# A helical minibinder against a Filifactor DJ-1/PfpI family protein

The binder covered a largely helical surface on a DJ-1/PfpI family protein from Filifactor, where exposed aromatic side chains lay beside an acidic patch and several loops. All structures and binding effects described here were predicted by a model, and none was an experimental finding.

Target sequence: MKKIAIYMYDTAPMFEISIIAYLLNTQYEVCIVTDNLPNIKTAEGVFIKSNVYLNEMNVDEFDGLIICGGEYSQYDNDCIFKCINEFRNENKLIAGICSGRDLINLALKENYKIRDSVEYVYDNIIFSSPNKYAMFGVTVGKHFEIYEDENDYDETVDFFVSK

Starting binder, 71 residues: SSRYMIRMLQEFIDDLKNALQDAEEKEKAEAAAGVDPNSPSARRFRPHKNFVEGLLALSIVVLPRMIARNQ

Here is the predicted structure of the unmutated complex.
Amino acid sequence: MKKIAIYMYDTAPMFEISIIAYLLNTQYEVCIVTDNLPNIKTAEGVFIKSNVYLNEMNVDEFDGLIICGGEYSQYDNDCIFKCINEFRNENKLIAGICSGRDLINLALKENYKIRDSVEYVYDNIIFSSPNKYAMFGVTVGKHFEIYEDENDYDETVDFFVSK
Amino acid sequence: SSRYMIRMLQEFIDDLKNALQDAEEKEKAEAAAGVDPNSPSARRFRPHKNFVEGLLALSIVVLPRMIARNQ
Repeated sequence: MKKIAIYMYDTAPMFEISIIAYLLNTQYEVCIVTDNLPNIKTAEGVFIKSNVYLNEMNVDEFDGLIICGGEYSQYDNDCIFKCINEFRNENKLIAGICSGRDLINLALKENYKIRDSVEYVYDNIIFSSPNKYAMFGVTVGKHFEIYEDENDYDETVDFFVSK
Repeated sequence: SSRYMIRMLQEFIDDLKNALQDAEEKEKAEAAAGVDPNSPSARRFRPHKNFVEGLLALSIVVLPRMIARNQ
């Protein structure tokens, strides 16, 4: 079974990952991954149930890791840092949106540039600004080849990405 | 900051409204033109529209609460 992990914690903005989760779930099992908590409260006040606890996650079952934004500095980040490094060591996709980019830089001890963009900052590493949540979803979807053809890709961009 | 996040959520809602309005206009135009409702494009389009409808409905409910909590 092909799986993709989305890491979330209390304060994570649900809007940042709603479209990417929808798109990836067409071809992958999307799993919400949390630190040892059965649910998290999003910035919007929505409770989301955990699918997998971070410390019980088997990286070999996953093809990619998505890091949602949030107030990460309020928490111990050691477990997610280890997880990010495991995905990096396996050369699997790591993608961060908003402050998820900061978590990736911290975990990898890198200074990849934080821009108002959606872009590969390194091989298999994608950064997105929070306002580009739709293009983020479409771009990660392209990476995982979720589209039936170029027309499906073009129509998906046209539908979700504002002009 | 909380002001930034509220602005982002409002922009998100506006984007969803625009996407849904465009989707409804396209649907009407294709129906009028007799486009096959079971084409691959039409079959992919319906789930996108349904998802945006649900996401918009949820987002409209949570925005006022978020504003009140962060004032």

The binder's first helix ran past target P13, F15 and Y133. Its second reached from the target's acidic E148, D152 and E155, across Y22, F159 and F160, to the loop bearing A43 and E44. A script chose the substitutions, applying each set to the best design so far, called the parent.

## 1. F12W+P47W

The binder with F12W+P47W was predicted to be weaker than the parent. In the first helix, W12 kept the phenylalanine's contacts with target F15 and Y133 and added S18. In the second, W47 lost proline's backbone hydrogen bond to target Y22 and only grazed that residue. Binder R69 also came near target K41, a like charge. Either bulky indole may have disturbed the fit.

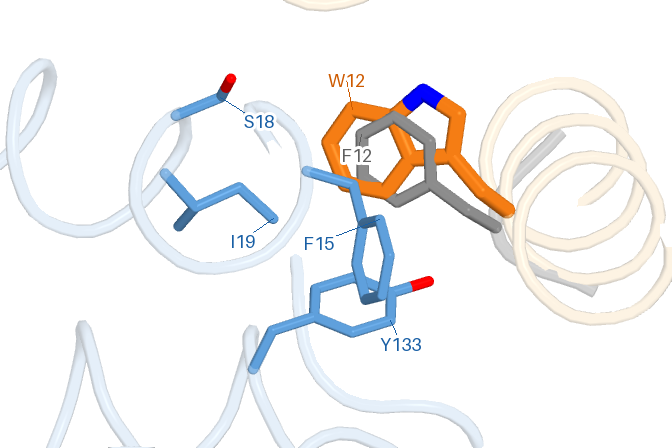
Binder F12W beside target F15, S18, I19 and Y133, with the old side chain gray, the new one orange and target residues blue. Each close-up shows one of several predicted models, with close polar atoms joined by dashes; the description keeps to bonds found in a majority of the models.

## 2. E11P+A19G

Per the model, E11P+A19G probably lowered affinity sharply, and no reliable pose emerged. Binder E11 and A19 had only brushed target Y133 and F159, respectively, so there was little contact to lose. Proline interrupts helical hydrogen bonding and glycine loosens the backbone, making damage to the first helix a likely explanation.

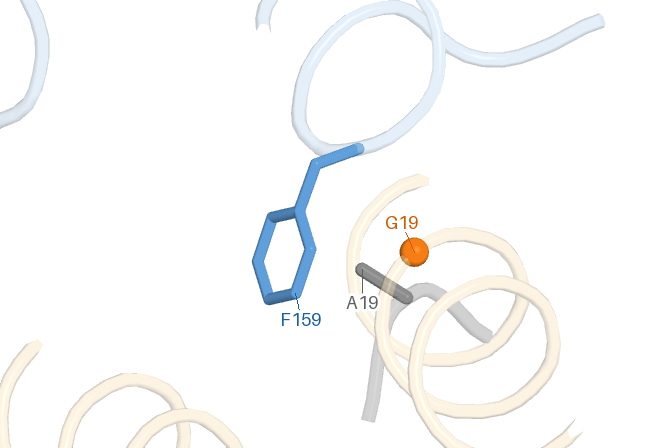
Binder A19G near target F159, with the variant laid onto the parent's pose.

## 3. F45M+L58F

For F45M+L58F, predicted affinity was flat. Both positions lay in the binder's second helix. M45 rested on target E155, whereas the phenylalanine had met F159. F58 kept leucine's contact with target M14 and added V46, while binder F51 lost target S18. These gains and losses may have offset each other.

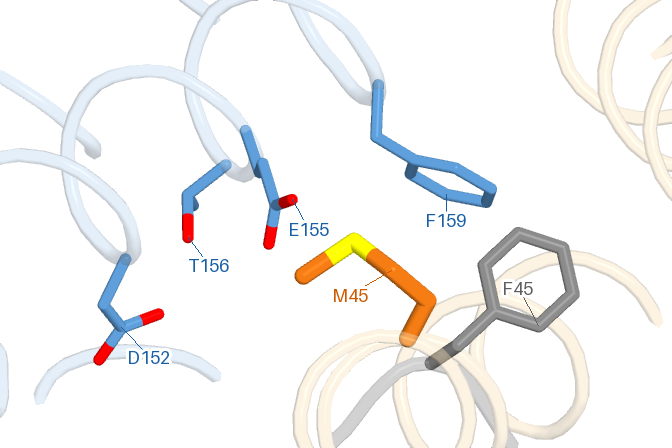
Binder F45M among target D152, E155, T156 and F159.

## 4. F45Y+L55M

The F45Y+L55M binder was predicted to be comparable to the parent. Y45 still lay against target F159, and M55 against target S18, as expected of conservative substitutions. Binder M8 gained contact with target Y133 and binder F12 with target I19, without evident benefit.

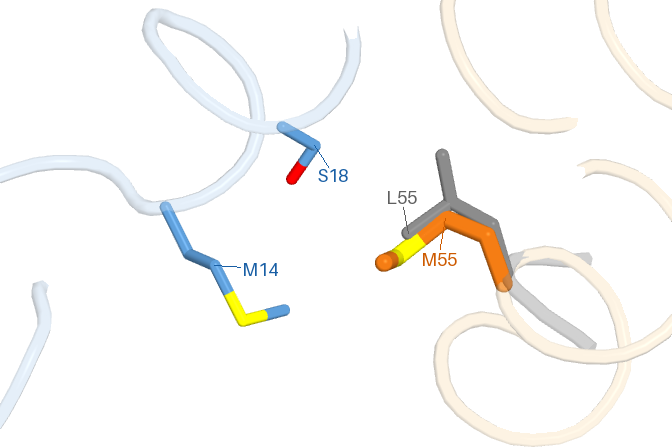
Binder L55M beside target M14 and S18.

## 5. K49D+R69K

According to the model, K49D+R69K probably caused a large loss of affinity, leaving no dependable pose. Binder K49 had only skimmed target F159, while R69 had hydrogen-bonded to the backbone of target A43. Lysine might not have reproduced that bond, and aspartate at 49 brought a negative charge and poor helix propensity to the helix facing the acidic patch. This design could not separate those possibilities.

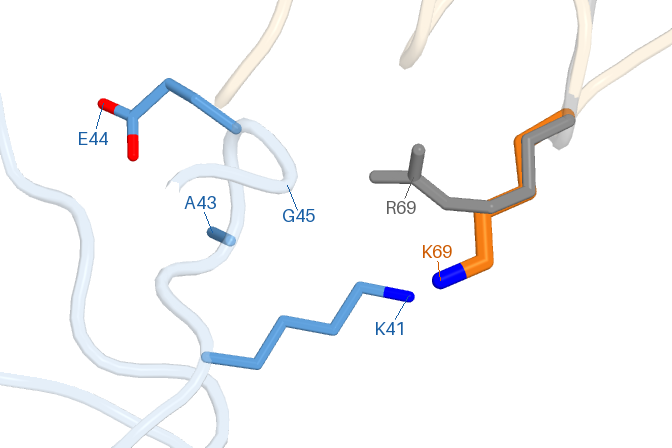
Binder R69K near target K41, A43, E44 and G45, with the variant laid onto the parent's pose.

## 6. M8Q+A23Y

With M8Q+A23Y, predicted affinity went down. Binder M8 had packed against target F15 and N131, whereas the more polar Q8 kept only F15. Y23 met target F159 just as alanine had, and binder R69 approached the positive target K41. Poorer nonpolar packing at 8 or crowding at 23 could have been responsible.

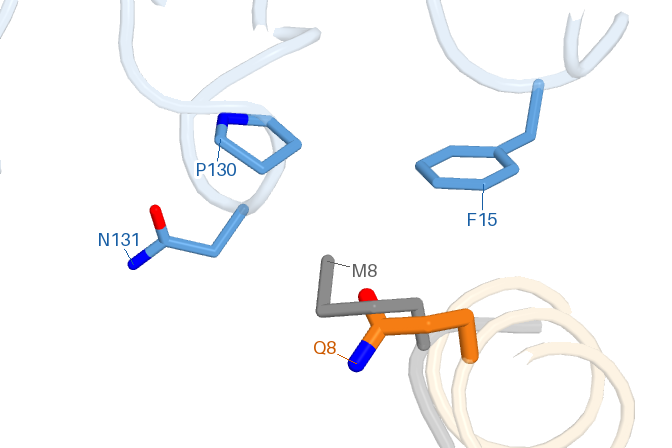
Binder M8Q beside target F15, P130 and N131.

## 7. M5W+R69G

The binder carrying M5W+R69G was predicted to match the parent. W5 extended methionine's contact with target P13 to include F15, while G69 gave up the hydrogen bond to the backbone of target A43. Either that bond mattered little or the larger ring at 5 compensated.

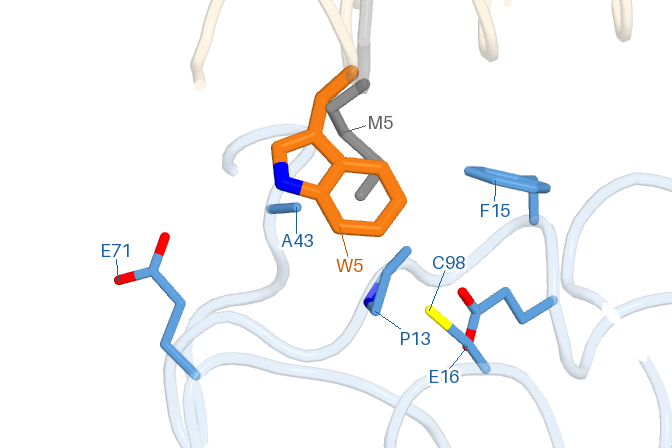
Binder M5W among target P13, F15, E16, A43, E71 and C98.

## 8. E11R+R69G

Per the model, E11R+R69G probably left affinity unchanged. Binder position 11 traded a glancing contact with target Y133 for one with N131, and G69 again made no lasting contact. Since R69 had now been removed alongside two different substitutions at little cost, suspicion for design 5 shifted toward K49D.

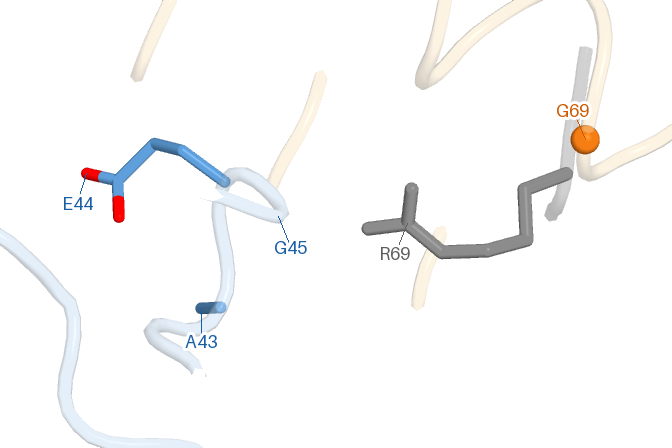
Binder R69G beside target A43, E44 and G45.

## 9. P47R+F51Y

For P47R+F51Y, predicted affinity rose, and this design became the parent. Where binder P47 had made a backbone hydrogen bond to target Y22, R47 both hydrogen-bonded to that residue and packed against it. Y51 kept phenylalanine's contacts with target S18 and Y22, lost I19, and added a hydrogen bond to the S18 backbone.

Arginine's long side chain suits an exposed tyrosine, and replacing proline may also have steadied the second helix. The credit could not be divided from this design alone.

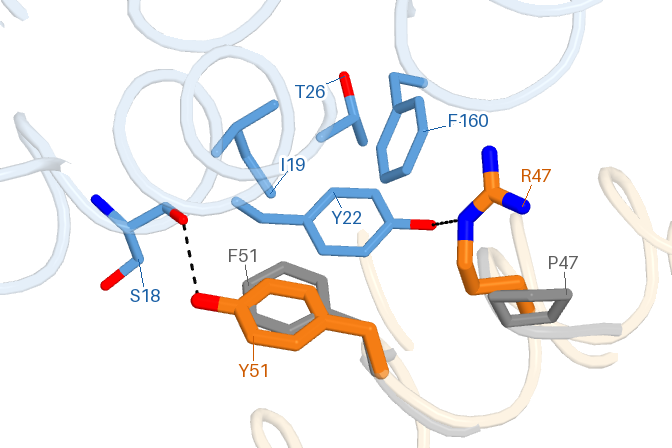
Binder P47R and F51Y near target S18, I19, Y22, T26 and F160.

## 10. R44G+R47M

The R44G+R47M binder was predicted to be far weaker than the parent, with no trustworthy pose. Binder R44 had formed salt bridges with target E148, D152 and E155, and R47 had engaged target Y22. Losing both positive charges near an acidic surface, while placing glycine in a helix, plausibly explained the result.

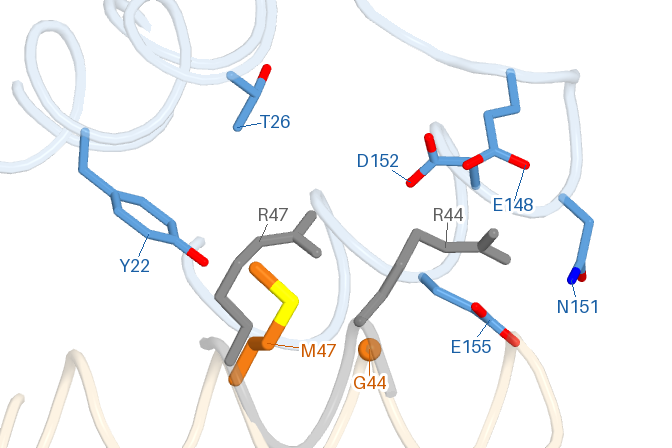
Binder R44G and R47M near target Y22, T26, E148, N151, D152 and E155, with the variant laid onto the parent's pose.

## 11. Y51F+A68E

In the model, Y51F+A68E probably made no difference to affinity. F51 lost the hydrogen bond to the target S18 backbone and lay against target I19, Y22 and F160. Binder position 68 had no persistent contact as either residue. The hydroxyl at 51 therefore looked dispensable, pointing to P47R as the likelier source of the gain in design 9.

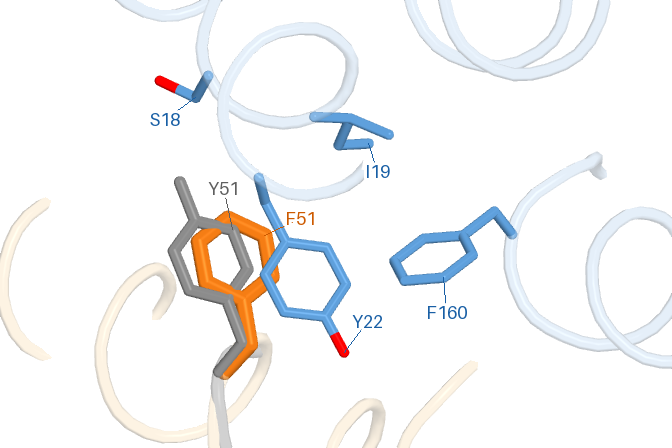
Binder Y51F among target S18, I19, Y22 and F160.

## 12. Y51F+V52T

With Y51F+V52T, predicted affinity held level. Binder F51 again settled against target I19, Y22 and F160. V52 had packed against target F159 and F160, but the similarly shaped, more polar T52 made only faint contact with them. Close packing at 52 apparently mattered little here.

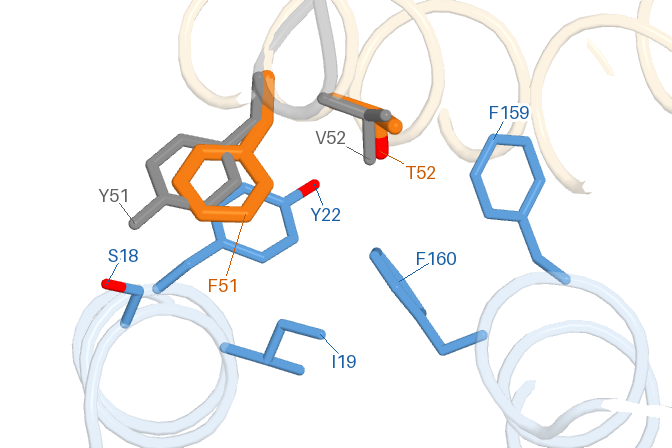
Binder Y51F and V52T near target S18, I19, Y22, F159 and F160.

## 13. D15E+H48Y

The binder with D15E+H48Y was predicted to bind less well than the parent. The longer E15 lost aspartate's hydrogen bonds to target Y133 and S162. Y48 stayed among target Y22, F159 and F160, but exchanged histidine's hydrogen bonds with Y22 for packing and a hydrogen bond at target T156.

Binder R44 also lost its salt bridge to target E148, and R47 its packing on target Y22. Both substitutions lengthened a side chain, which may have spoiled closely fitted polar contacts.

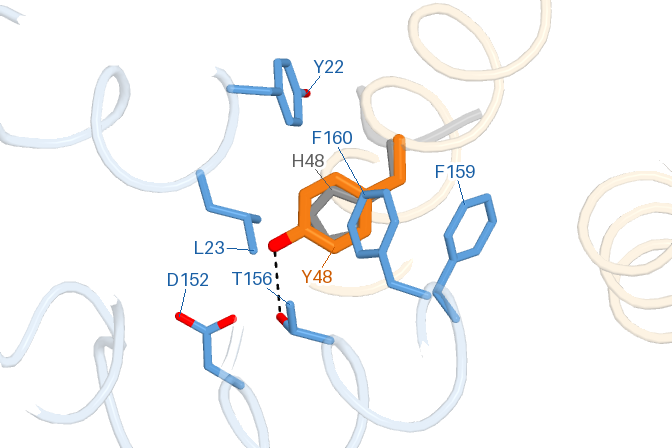
Binder H48Y among target Y22, L23, D152, T156, F159 and F160.

## 14. M5L+R44S

Per the model, M5L+R44S probably reduced affinity. Binder L5 preserved the contact with target P13. The short, neutral S44 lost the salt bridges and scarcely reached target D152, while binder R47 no longer packed against target Y22. Loss of charge pairing seemed the likelier cause, consistent with design 10.

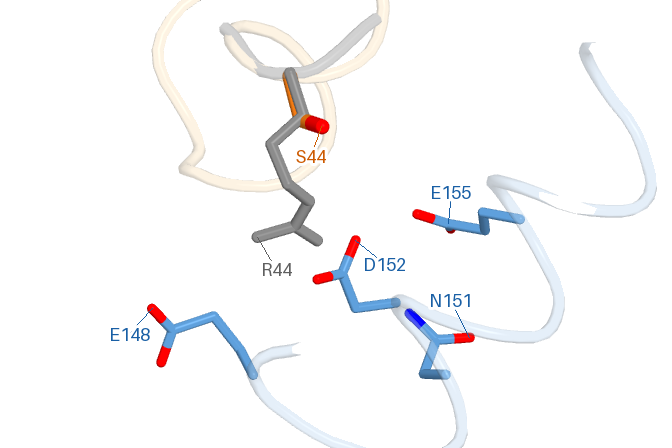
Binder R44S facing target E148, N151, D152 and E155.

## 15. Y4M+L9Y

For Y4M+L9Y, predicted affinity stayed about the same. Binder position 4 lost what was by then a marginal contact with target P130. Y9 kept leucine's contact with target E44 and added F15. Elsewhere, binder M8, Y51 and L58 lost packing on target N131, S18 and M14, respectively, perhaps cancelling any benefit from the ring.

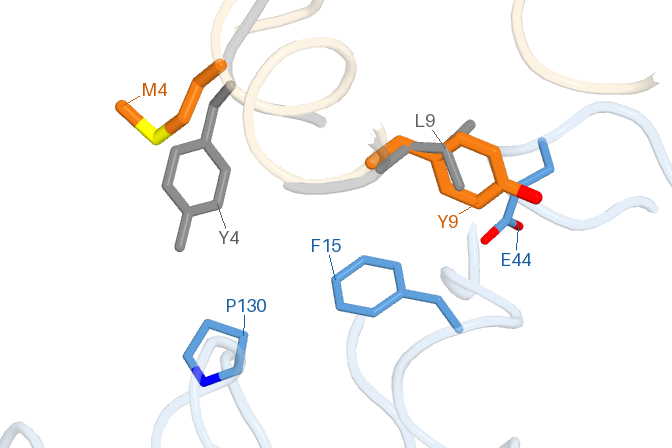
Binder Y4M and L9Y near target F15, E44 and P130.

## 16. S41E+F45I

The S41E+F45I binder was predicted to be weaker than the parent. Binder S41 had hydrogen-bonded to target E155, whereas E41 pressed a like charge against it. I45 largely withdrew from target F159, and binder V52 lost target F160. Repulsion was the more persuasive explanation, since design 3 had tolerated losing the F159 contact at 45, though branched isoleucine could have contributed.

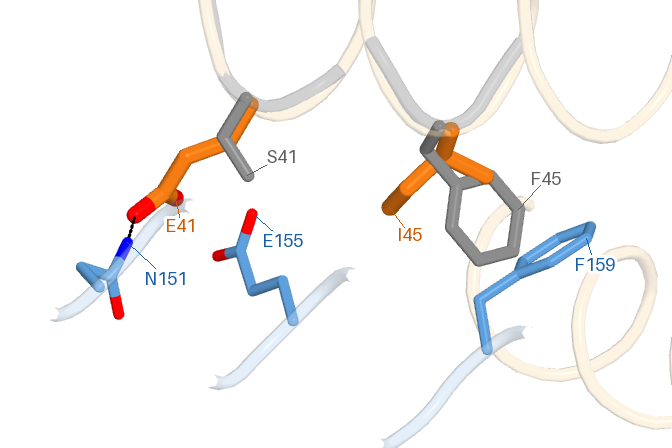
Binder S41E and F45I near target N151, E155 and F159.

## 17. R44H+R47E

According to the model, R44H+R47E probably lowered affinity. Binder H44 packed against and hydrogen-bonded to target E148, but this shorter, mostly neutral residue made none of arginine's salt bridges. E47 lost the hydrogen bond and nearly all contact with target Y22. Both substitutions made the binder less positive near the acidic patch, which probably worked against it.

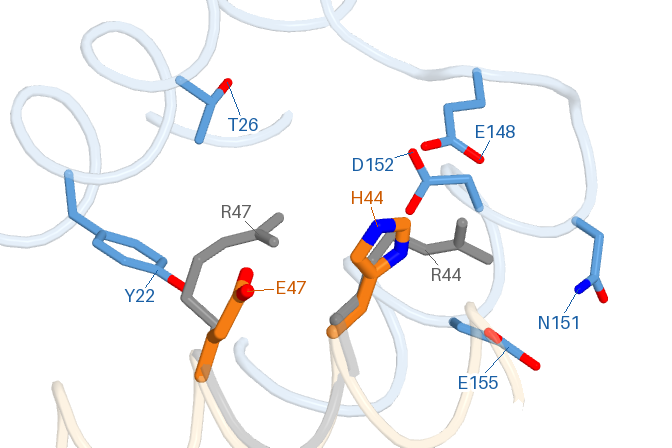
Binder R44H and R47E near target Y22, T26, E148, N151, D152 and E155.

## 18. L9V+E11M

With L9V+E11M, predicted affinity went up, and this design became the parent. Binder V9 kept leucine's contact with target E44. E11 had made no stable contact in the previous parent, but M11 lay against target N131 and Y133. Binder M5 gained packing on target A43 as M66 lost it, and binder D15 gained packing on target Y133.

A flexible nonpolar side chain may have suited the Y133 ring better than charged glutamate or the arginine of design 8. The smaller valine may also have let the helix settle, and neither substitution was tested alone.

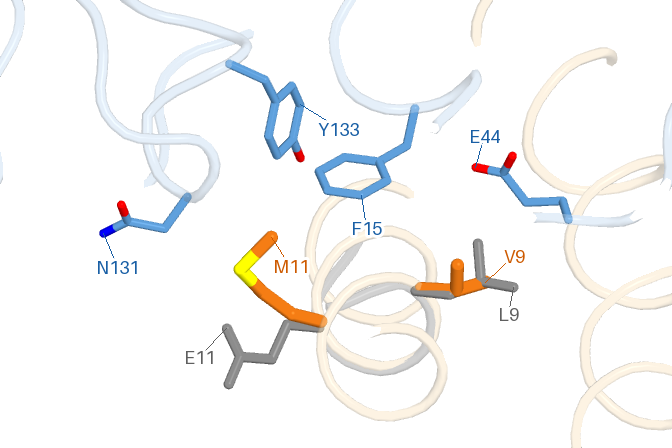
Binder L9V and E11M near target F15, E44, N131 and Y133.

## 19. M5N+V52T

The binder with M5N+V52T was predicted to be on a par with the parent. M5 had touched target P13, F15 and A43, while the smaller, polar N5 kept only A43. T52 again drew back from target F159 and F160. The contacts did not explain why these losses cost so little.

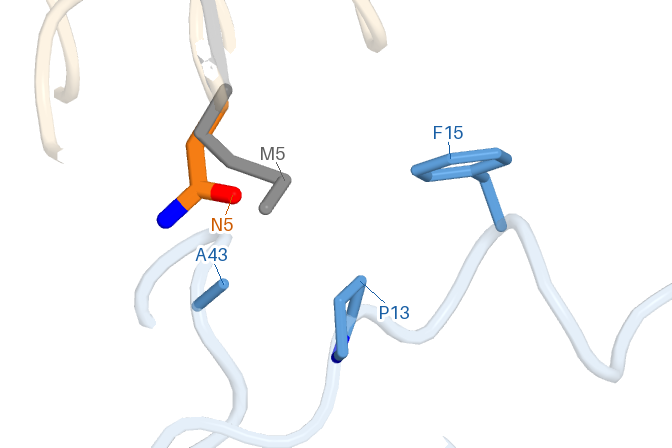
Binder M5N beside target P13, F15 and A43.

The best design overall was design 18, which carried L9V+E11M+P47R+F51Y. It was predicted to bind better than the starting binder, and its interface was modelled with confidence.

Final binder sequence: SSRYMIRMVQMFIDDLKNALQDAEEKEKAEAAAGVDPNSPSARRFRRHKNYVEGLLALSIVVLPRMIARNQ

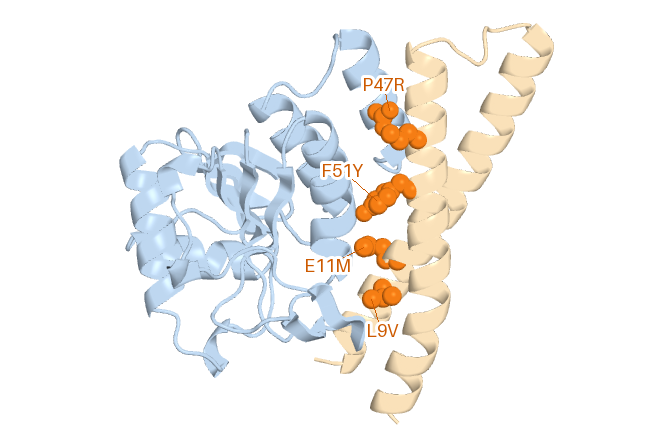
The final complex, with the target pale blue, the binder pale orange and side chains that differ from the start shown as orange spheres.

The predictions favored a binder that met the target's acidic patch with positive charge and covered its exposed rings. Because substitutions came in pairs, each positional preference remained an inference. The best supported was arginine at binder 44, facing target E148, D152 and E155, with a small hydrogen-bonding residue at 41. Around target Y22, the favored binder residues were arginine at 47, histidine at 48 and either tyrosine or phenylalanine at 51. Along the first helix, they were methionine at 8 and 11, phenylalanine at 12 and the short aspartate at 15, covering target F15, N131 and Y133. Valine at binder 9 accompanied a gain, while binder positions 4, 5, 52, 55, 58, 68 and 69 accepted alternatives, and 45 accepted methionine or tyrosine.

The predictions disfavored designs with acidic residues at binder 41, 47 or 49, loss of R44, added bulk at 12, 15, 23 or 48, and proline or glycine in the body of a helix. Extra contacts alone did not reliably improve predicted affinity, and the better designs added theirs while keeping the salt bridges to the acidic patch and the hydrogen bonding to target Y22 and Y133.